# Reading the interface between a minibinder and late lactation protein B

The starting design is a 92-residue helical minibinder, modelled against late lactation protein B from the tammar wallaby, Notamacropus eugenii.

Target sequence: QDSSSSEEQFEGTYFVKAIVTDSEFFEKNKPKALSPLTVTHLSNGDLEAKFTTNMNGICEEIKMKFEKTDKPGIFSTNDGSRQVLIEKTSVRDHWILFCEGELHGMQVRIAKLLGPHTDENPKAFQEFKKFVSLKRFNEEKINIPRQTETCIPEHV

Starting binder sequence: SEEEAFEKYLAKKAKKLFGDEELGKEIAEILVEAVKKGLVSALDLEWIQDKDVIKRKLENLKKIAEEVLKTSEDEEERKEAEKLIKKIEKVQ

Structure prediction before any mutation:
Amino acid sequence: QDSSSSEEQFEGTYFVKAIVTDSEFFEKNKPKALSPLTVTHLSNGDLEAKFTTNMNGICEEIKMKFEKTDKPGIFSTNDGSRQVLIEKTSVRDHWILFCEGELHGMQVRIAKLLGPHTDENPKAFQEFKKFVSLKRFNEEKINIPRQTETCIPEHV
Amino acid sequence: SEEEAFEKYLAKKAKKLFGDEELGKEIAEILVEAVKKGLVSALDLEWIQDKDVIKRKLENLKKIAEEVLKTSEDEEERKEAEKLIKKIEKVQ
């Protein structure tokens, strides 16, 4: 009965090690590089996820709130129209984020493998591939993004 | 298509945030075009829920287009940058 305790360990800074989507639009327009996600637990049990984008020398910070639900490890975003499943892997500090729900009148699913370092972890990646297969994603569309560092917004 | 659905979604969010349906449609067109050109991440736009964030994105896109006008020797690229600037100024 400690599944919510599992996701309580999901805090800190994580690199997006791999990403897959079932959307042709997002696949066609996938990012070439991603900055790390920083996750903080809020006092009410929600999560705050933030990251930066550096668009041609201009840095912005994006924050998103994941609202807790009655189901451990499952959060909602976007006024309840999307859900985020946070699943711990067998590898320390490696997590799988699985986002799904309606987006733009379509069912869009995105899965990400998160890890604490830029180095590859073959065991974690194999678990991600199993997850991707179980969720019936196309494994050939798994993308390994280039890692970028968090930038510092001038207007923070 | 997915692109049309995405554009309609952005127009709806912009309409809600700015209170103007036509303004929301024009903002959505600009942002979708920017995503297709690799200037804004489609995943990033999924998280936009704040009017000021959208305004900042538009301002940043304008700065990028202005830099293209200063530095690019490609006439087609310059034409697209001018067009983008005019579209952004129309919604500002």
């Amino acid at each position: 009965q400690d599944s919510s305790s599992s996701e309580e360990q999901f805090e800190g800074t994580y690199f997006v090690k791999a990403i897959v989507t079932d959307s042709e639009f997002f696949e066609k327009n996938k990012p070439k590089a991603l900055s790390p996600l920083t996750v903080t637990h809020l006092s009410n049990g929600d999560l705050e996820a933030k990251f930066t984008t550096n668009m041609n020398g201009i840095c912005e910070e994006i924050k998103m709130k994941f609202e807790k639900t009655d189901k451990p490890g499952i959060f909602s975003t976007n006024d309840g129209s999307r859900q985020v499943l946070i699943e711990k892997t067998s590898v320390r500090d490696h997590w799988i984020l699985f986002c799904e729900g309606e987006l733009h009148g379509m069912q869009v699913r995105i899965a990400k493998l998160l890890g604490p370092h830029t180095d590859e972890n073959p065991k974690a990646f194999q678990e991600f591939k199993k997850f991707v297969s179980l969720k019936r994603f196309n494994e050939e569309k798994i993308n390994i993004p280039r890692q970028t560092e968090t930038c510092i917004p001038e207007h923070v | 298509s997915e692109e049309e659905a995405f554009e309609k979604y952005l127009a709806k969010k912009a309409k809600k945030l700015f209170g103007d349906e036509e303004l929301g449609k024009e903002i959505a067109e600009i942002l979708v075009e920017a995503v297709k050109k690799g200037l804004v991440s489609a995943l990033d736009l999924e998280w936009i829920q704040d009017k000021d964030v959208i305004k900042r994105k538009l301002e940043n896109l304008k700065k990028i287009a202005e830099e293209v006008l200063k530095t690019s020797e490609d006439e087609e690229e310059r034409k697209e940058a001018e067009k983008l600037i005019k579209k952004i100024e129309k919604v500002q």

The binder's first helix lays Glu2, Glu3 and Phe6 against the target's Phe25. Its third helix meets target Phe26 and Ile62, and its fourth runs past target Asn56, Ile58 and Glu60.

Every structure and effect described here comes from a computer model of the interface, not from measurement. Each variant is built on, and compared with, the best design so far, called the reference.

## Around the third helix and its neighbours

True or false: binder edits Leu39→Gln and Asp44→Val leave binding about the same? False; the variant is predicted to bind better, and it becomes the reference.

On the third helix, Asp44 touches target Ile62, while Val44 also reaches target Phe51. Such greasy neighbours plausibly suit valine better than a charge. Binder loop position 39 gives up only a glancing contact, though either edit could contribute.

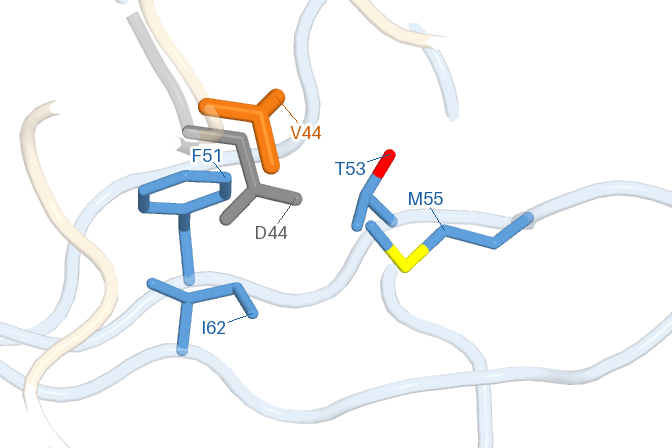
Asp44→Val near target Phe51 and Ile62, with the old side chain in gray, the new one in orange and target residues in blue. Here and below, any dashes link polar atoms that lie close in one sampled model; the text counts only contacts that most of the models share.

With Lys8→Gln and Arg56→Tyr, does the binder hold on more or less avidly? Far less avidly, by prediction.

In the reference, binder Lys8 rests on target His104, and binder Arg56 forms a salt bridge with target Glu60. Both edits remove a positive charge, but the variant cannot be placed reliably on the target, so the cause stays uncertain.

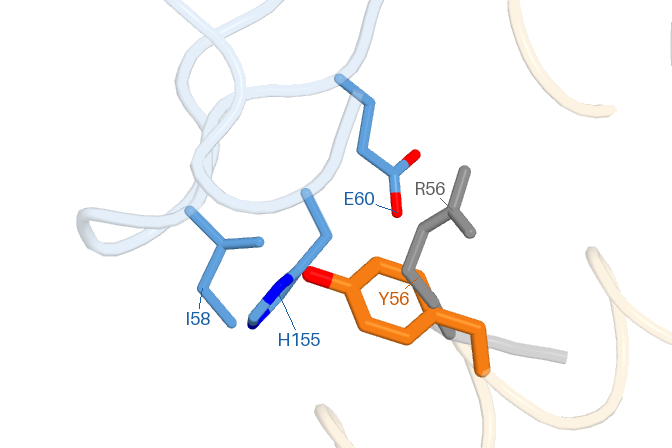
Arg56→Tyr beside target Ile58, Glu60 and His155.

Do Glu3→Tyr and Val53→Ala improve binding? No, they make predicted binding worse.

Tyr3 lies against target Phe25 just as glutamate does, while the smaller Ala53, on the fourth helix, loses valine's contact with target Glu60. Binder Glu2 also drops its hydrogen bonds to target Ser23 and the Glu24 backbone, which may outweigh the contacts gained elsewhere.

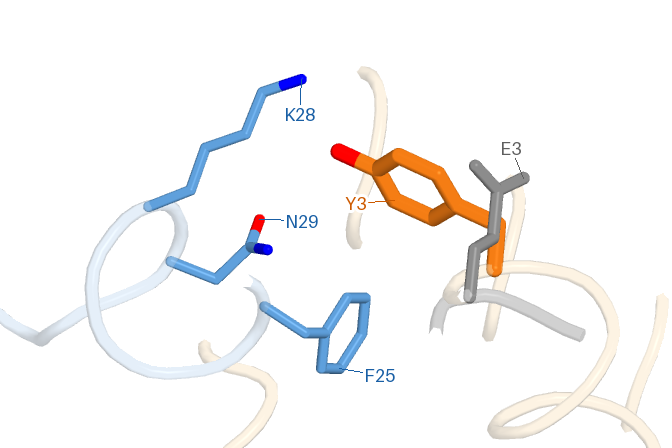
Glu3→Tyr near target Phe25, Lys28 and Asn29.

Is it true that Ser41→Gly and Glu46→Tyr would leave binding unaffected? No, predicted binding rises, and both edits carry forward.

Glu46, on the third helix, touches target Phe26 and pairs with target Arg82. Tyr46 keeps both partners, now hydrogen-bonding to the arginine, and adds the target's Leu103, Ile110 and Glu102 backbone. A ring with a polar tip seems well matched to this mixed surface. In the loop, Gly41 loses serine's contact with target Pro31, and its share of the gain is unknown.

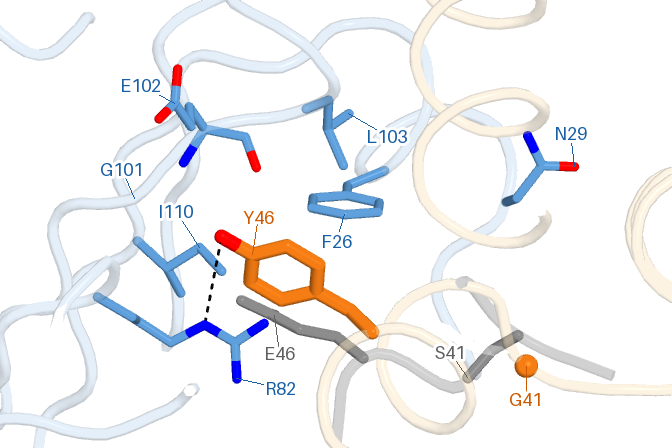
Glu46→Tyr and Ser41→Gly with target Phe26, Arg82, Leu103 and Ile110.

How does a variant with Glu2→Leu, Val40→Ala and Asn60→Gln stack up against the reference? Its predicted binding falls far behind.

Glu2 hydrogen-bonds to the target's Ser23 and the backbone of Glu24 and Phe25. Leucine stays against this patch, but its side chain cannot make those bonds, a likely cost. Meanwhile, Ala40 loses a faint contact with target Met55, and Gln60 adds that methionine to its contact with target Ile58.

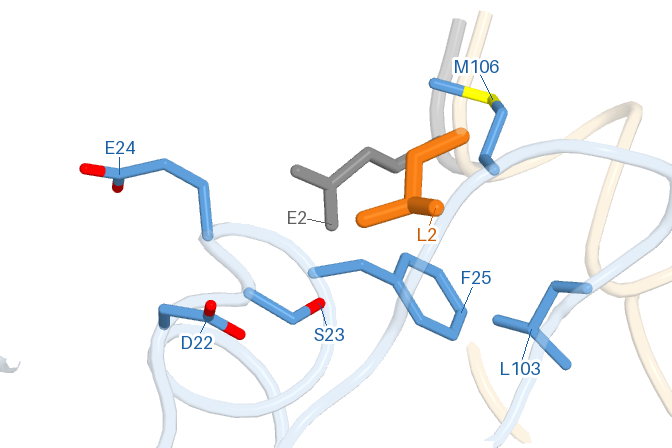
Glu2→Leu beside target Ser23, Glu24, Phe25 and Met106.

True or false: a variant with Glu3→Tyr and Arg56→Lys binds about as well as the reference? False; it is predicted to bind worse.

Lys56 keeps the charge but loses arginine's salt bridge to target Glu60 and hydrogen bond to target His155. Tyr3 gains a hydrogen bond to target Asn29, yet binder Glu2 again loses bonds, suggesting that tyrosine unsettles its neighbour.

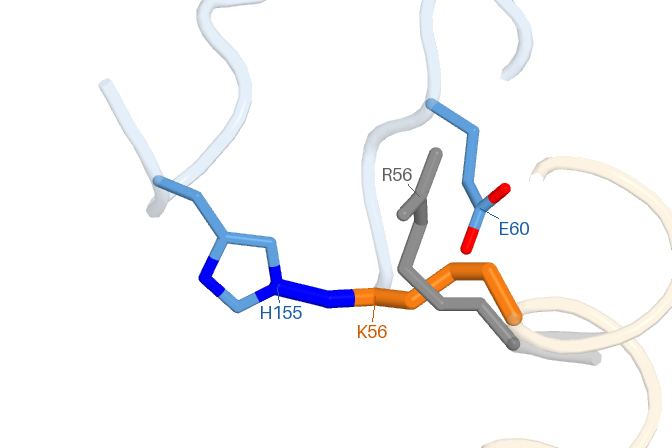
Arg56→Lys with target Glu60 and His155.

## The surface around target Phe26 and Arg82

Does Tyr46→Ile alone make the binder more or less avid? Less avid, according to the model.

Isoleucine still touches target Phe26 and Leu103, but gives up target Arg82, Glu102 and Ile110. Binder Tyr9 loses its hydrogen bond to that arginine too. This single edit suggests that being hydrophobic is not enough here, and that tyrosine's reach and hydroxyl matter.

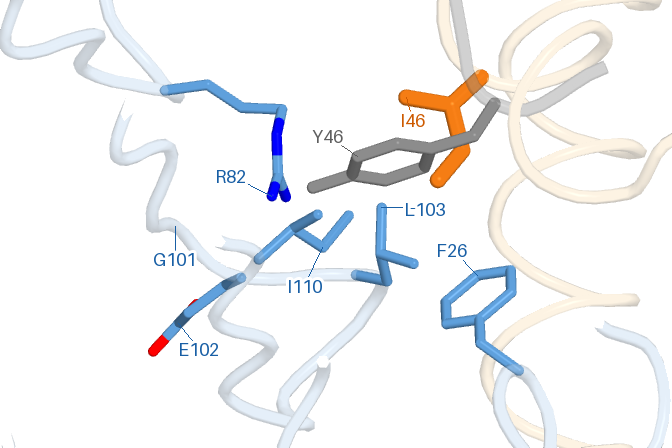
Tyr46→Ile among target Phe26, Arg82, Glu102 and Leu103.

Do Glu2→Gln, Phe6→Leu and Gln39→Ala improve binding? No, computed binding is much worse.

Gln2 preserves glutamate's hydrogen bonds, though a neutral amide may make them more weakly. Leu6 retains target Phe25 and Leu103 but loses the ring's contact with target Phe26. Ala39, like glutamine, only grazes target Met55. The first-helix edits look the likelier causes, but neither is isolated.

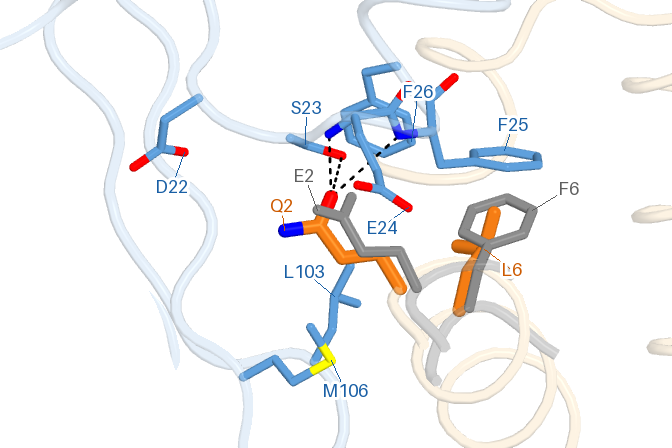
Glu2→Gln and Phe6→Leu near target Ser23, Phe25, Phe26 and Leu103.

Would Leu43→Ile leave binding unaffected? Yes, predicted binding is essentially unchanged, and the reference keeps leucine.

Both isomers sit against target Phe26. Isoleucine loses target Ile110, while new contacts appear elsewhere, including a backbone hydrogen bond between binder Ala42 and target Asn29. The gains and the loss may simply cancel.

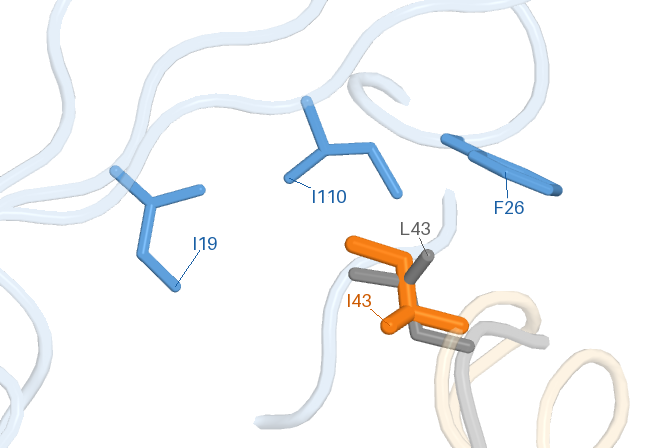
Leu43→Ile beside target Ile19, Phe26 and Ile110.

Where do Tyr46→Asn and Gln49→Arg put the binder relative to the reference? Far behind on predicted binding.

The short Asn46 touches target Leu103 and His104, abandoning target Phe26 and Arg82. In the following loop, Arg49 trades a hydrogen bond to target Thr77 for a salt bridge with target Asp79. The binder shifts as a whole, and its Phe6 also leaves target Phe26, as might happen when an anchor is removed.

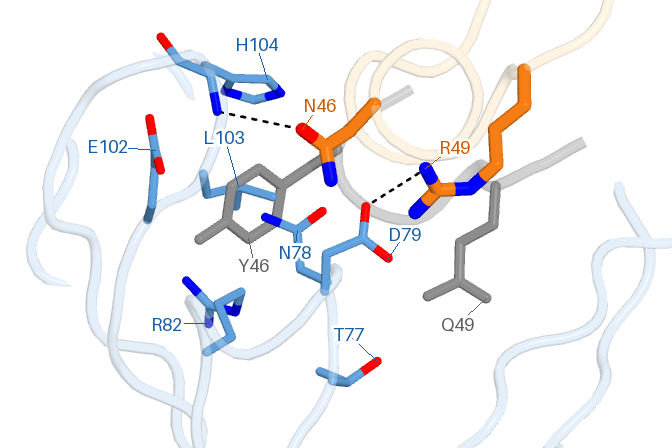
Tyr46→Asn and Gln49→Arg with target Thr77, Asp79, Arg82 and Leu103.

True or false: Glu2→Asp, Tyr46→Ile and Gln49→Met together leave binding about level? False; modelled binding is far worse.

Asp2 keeps glutamate's hydrogen bonds despite its shorter reach. Ile46 touches target Phe26, Arg82 and Leu103 without tyrosine's hydrogen bonds, and Met49 loses the bond to target Thr77. The drop exceeds that for Ile46 alone, so at least one other edit probably adds to it.

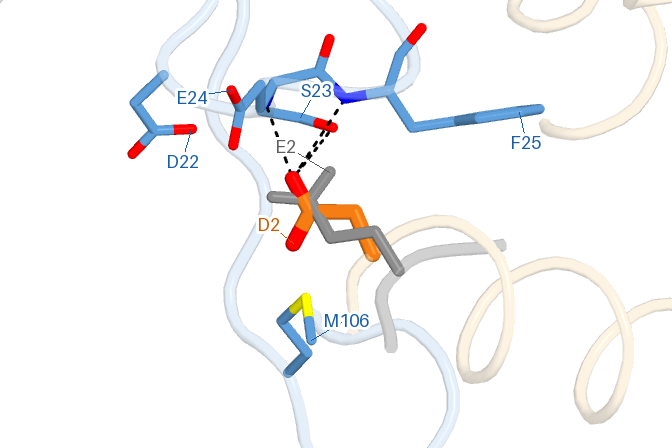
Glu2→Asp near target Ser23, Glu24 and Phe25.

Is binding more or less avid with Ala5→Asn, Gly41→Ile and Tyr46→Glu? Much less avid, the model predicts.

Back as glutamate, position 46 merely brushes target Asn78 and Arg82, without its earlier salt bridge. Asn5 keeps target Met106 but loses Leu103, while Ile41 gains target Thr53. Losing tyrosine's broad contact is a plausible cause, though the other edits may share the blame.

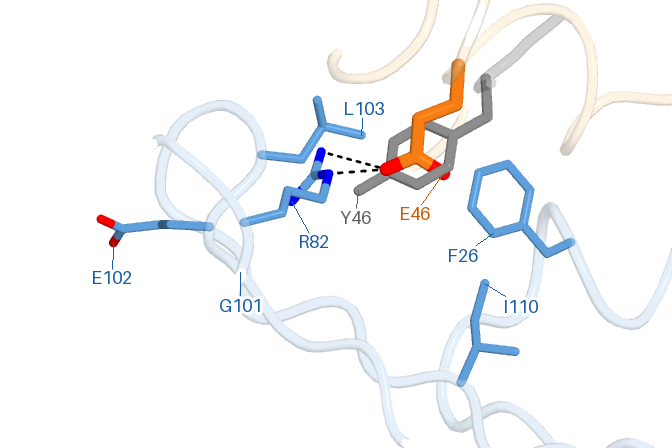
Tyr46→Glu with target Phe26, Arg82, Leu103 and Ile110.

## Along the first and fourth helices

Do Ser1→Trp, Tyr9→Phe and Ile64→His improve binding? No, they are predicted to weaken it.

Phe9 stays against target Leu103 but lacks the hydroxyl that bonds to target Arg82, and binder Tyr46 also loses a bond to that arginine. Trp1 makes fuller contact with target Met106 than serine does, and His64 takes isoleucine's place against target Asn56. The thinner bonding around the arginine may contribute.

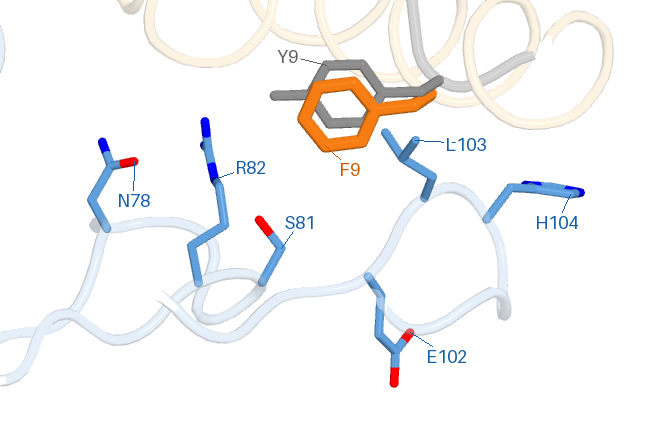
Tyr9→Phe near target Asn78, Arg82 and Leu103.

Is it true that Tyr9→His and Ile64→Phe would make no difference to binding? No, predicted binding drops.

His9 keeps both the hydrogen bond to target Arg82 and the contact with target Leu103, and Phe64 still meets target Asn56. Binder Tyr46 slips off target Ile110, but the contacts offer no clear explanation.

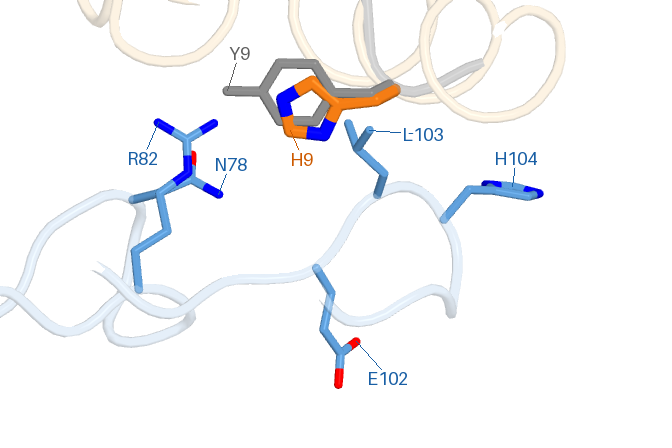
Tyr9→His beside target Arg82, Leu103 and His104.

How does Lys57→Met compare with the reference? It comes out ahead on predicted binding and is carried forward.

Lys57, on the fourth helix, hardly reaches target Thr53 and Glu60. Methionine settles against target Met55, and binder Asn60 gains a hydrogen bond to that residue's backbone. A flexible, nonpolar side chain appears to use a surface that lysine leaves idle.

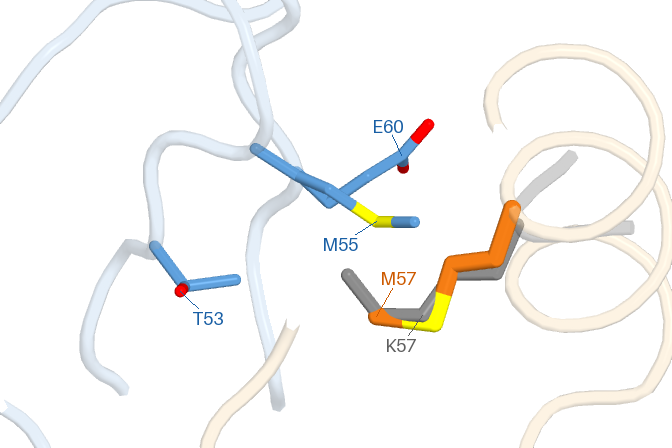
Lys57→Met with target Thr53, Met55 and Glu60.

True or false: the Met57→Asp variant and this new reference bind about equally? False; the variant is expected to bind far worse.

Aspartate loses the contact with target Met55 and puts a negative charge near target Glu60. Lost packing plus repulsion would explain the fall, and would fit methionine's advantage over both charged residues tried here.

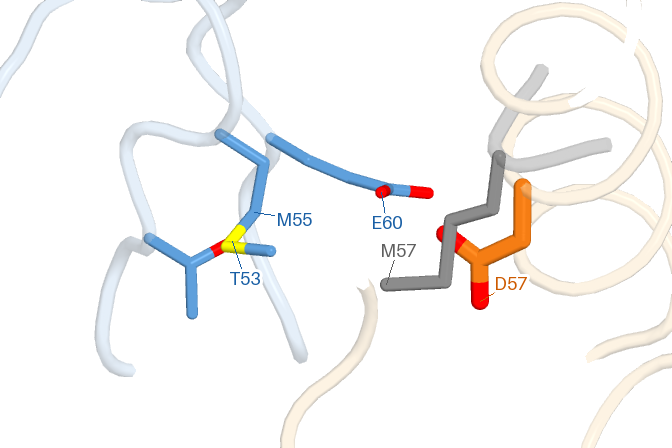
Met57→Asp with target Thr53, Met55 and Glu60.

Do Lys12→Glu, Lys13→Gln and Ile64→Phe make binding more or less avid? More avid, by prediction, and all three edits are kept.

On the first helix, Lys12 has no lasting partner, whereas Glu12 hydrogen-bonds to target His104. Gln13 removes a positive charge near target Arg82 and bonds to target Asn78. Phe64 meets target Asn56, as isoleucine does. Better charge matching is an attractive explanation, though no edit is tested alone.

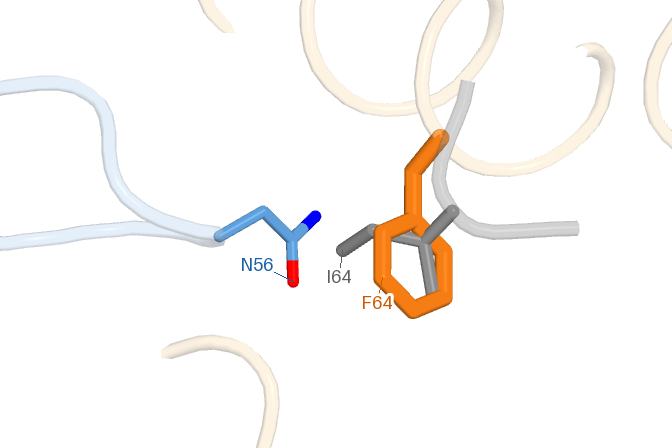
Ile64→Phe against target Asn56.

## The interface as a whole

That last variant is the best overall, with far better predicted binding than the starting design and a confidently modelled interface. It carries Lys12→Glu, Lys13→Gln, Leu39→Gln, Ser41→Gly, Asp44→Val, Glu46→Tyr, Lys57→Met and Ile64→Phe.

Final binder sequence: SEEEAFEKYLAEQAKKLFGDEELGKEIAEILVEAVKKGQVGALVLYWIQDKDVIKRMLENLKKFAEEVLKTSEDEEERKEAEKLIKKIEKVQ

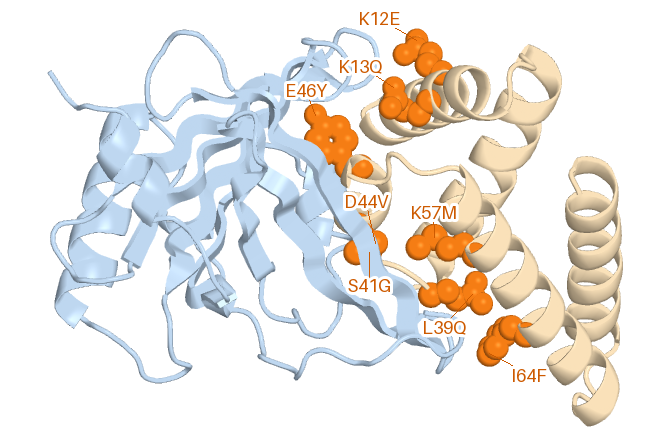
The final complex, with the target in pale blue, the binder in pale orange and side chains that differ from the start as orange spheres.

The predictions favor a binder that combines hydrophobic packing with well-placed polar groups. The clearest evidence, from single edits, supports tyrosine at binder position 46, spanning target Phe26, Leu103 and Arg82, and methionine at binder position 57, against target Met55. Binder position 43 accepts leucine or isoleucine.

Combined edits give more tentative advice. On the binder's first helix, they favor Glu2 for bonding to the target's Ser23 and nearby backbone, an aromatic Phe6 against target Phe25 and Phe26, and Tyr9 beside target Arg82. Farther along, binder Glu12 and Gln13 supply polar partners for target His104 and Asn78. Elsewhere, a nonpolar binder Val44 suits target Phe51 and Ile62, and binder Arg56 pairs with target Glu60.

The predictions discourage replacing binder Tyr46 with a smaller side chain, putting tyrosine at binder position 3, and bringing like charges close to target Glu60 or Arg82. They also counsel against judging an edit by one new contact, since several variants gain a hydrogen bond or salt bridge and still lose predicted binding.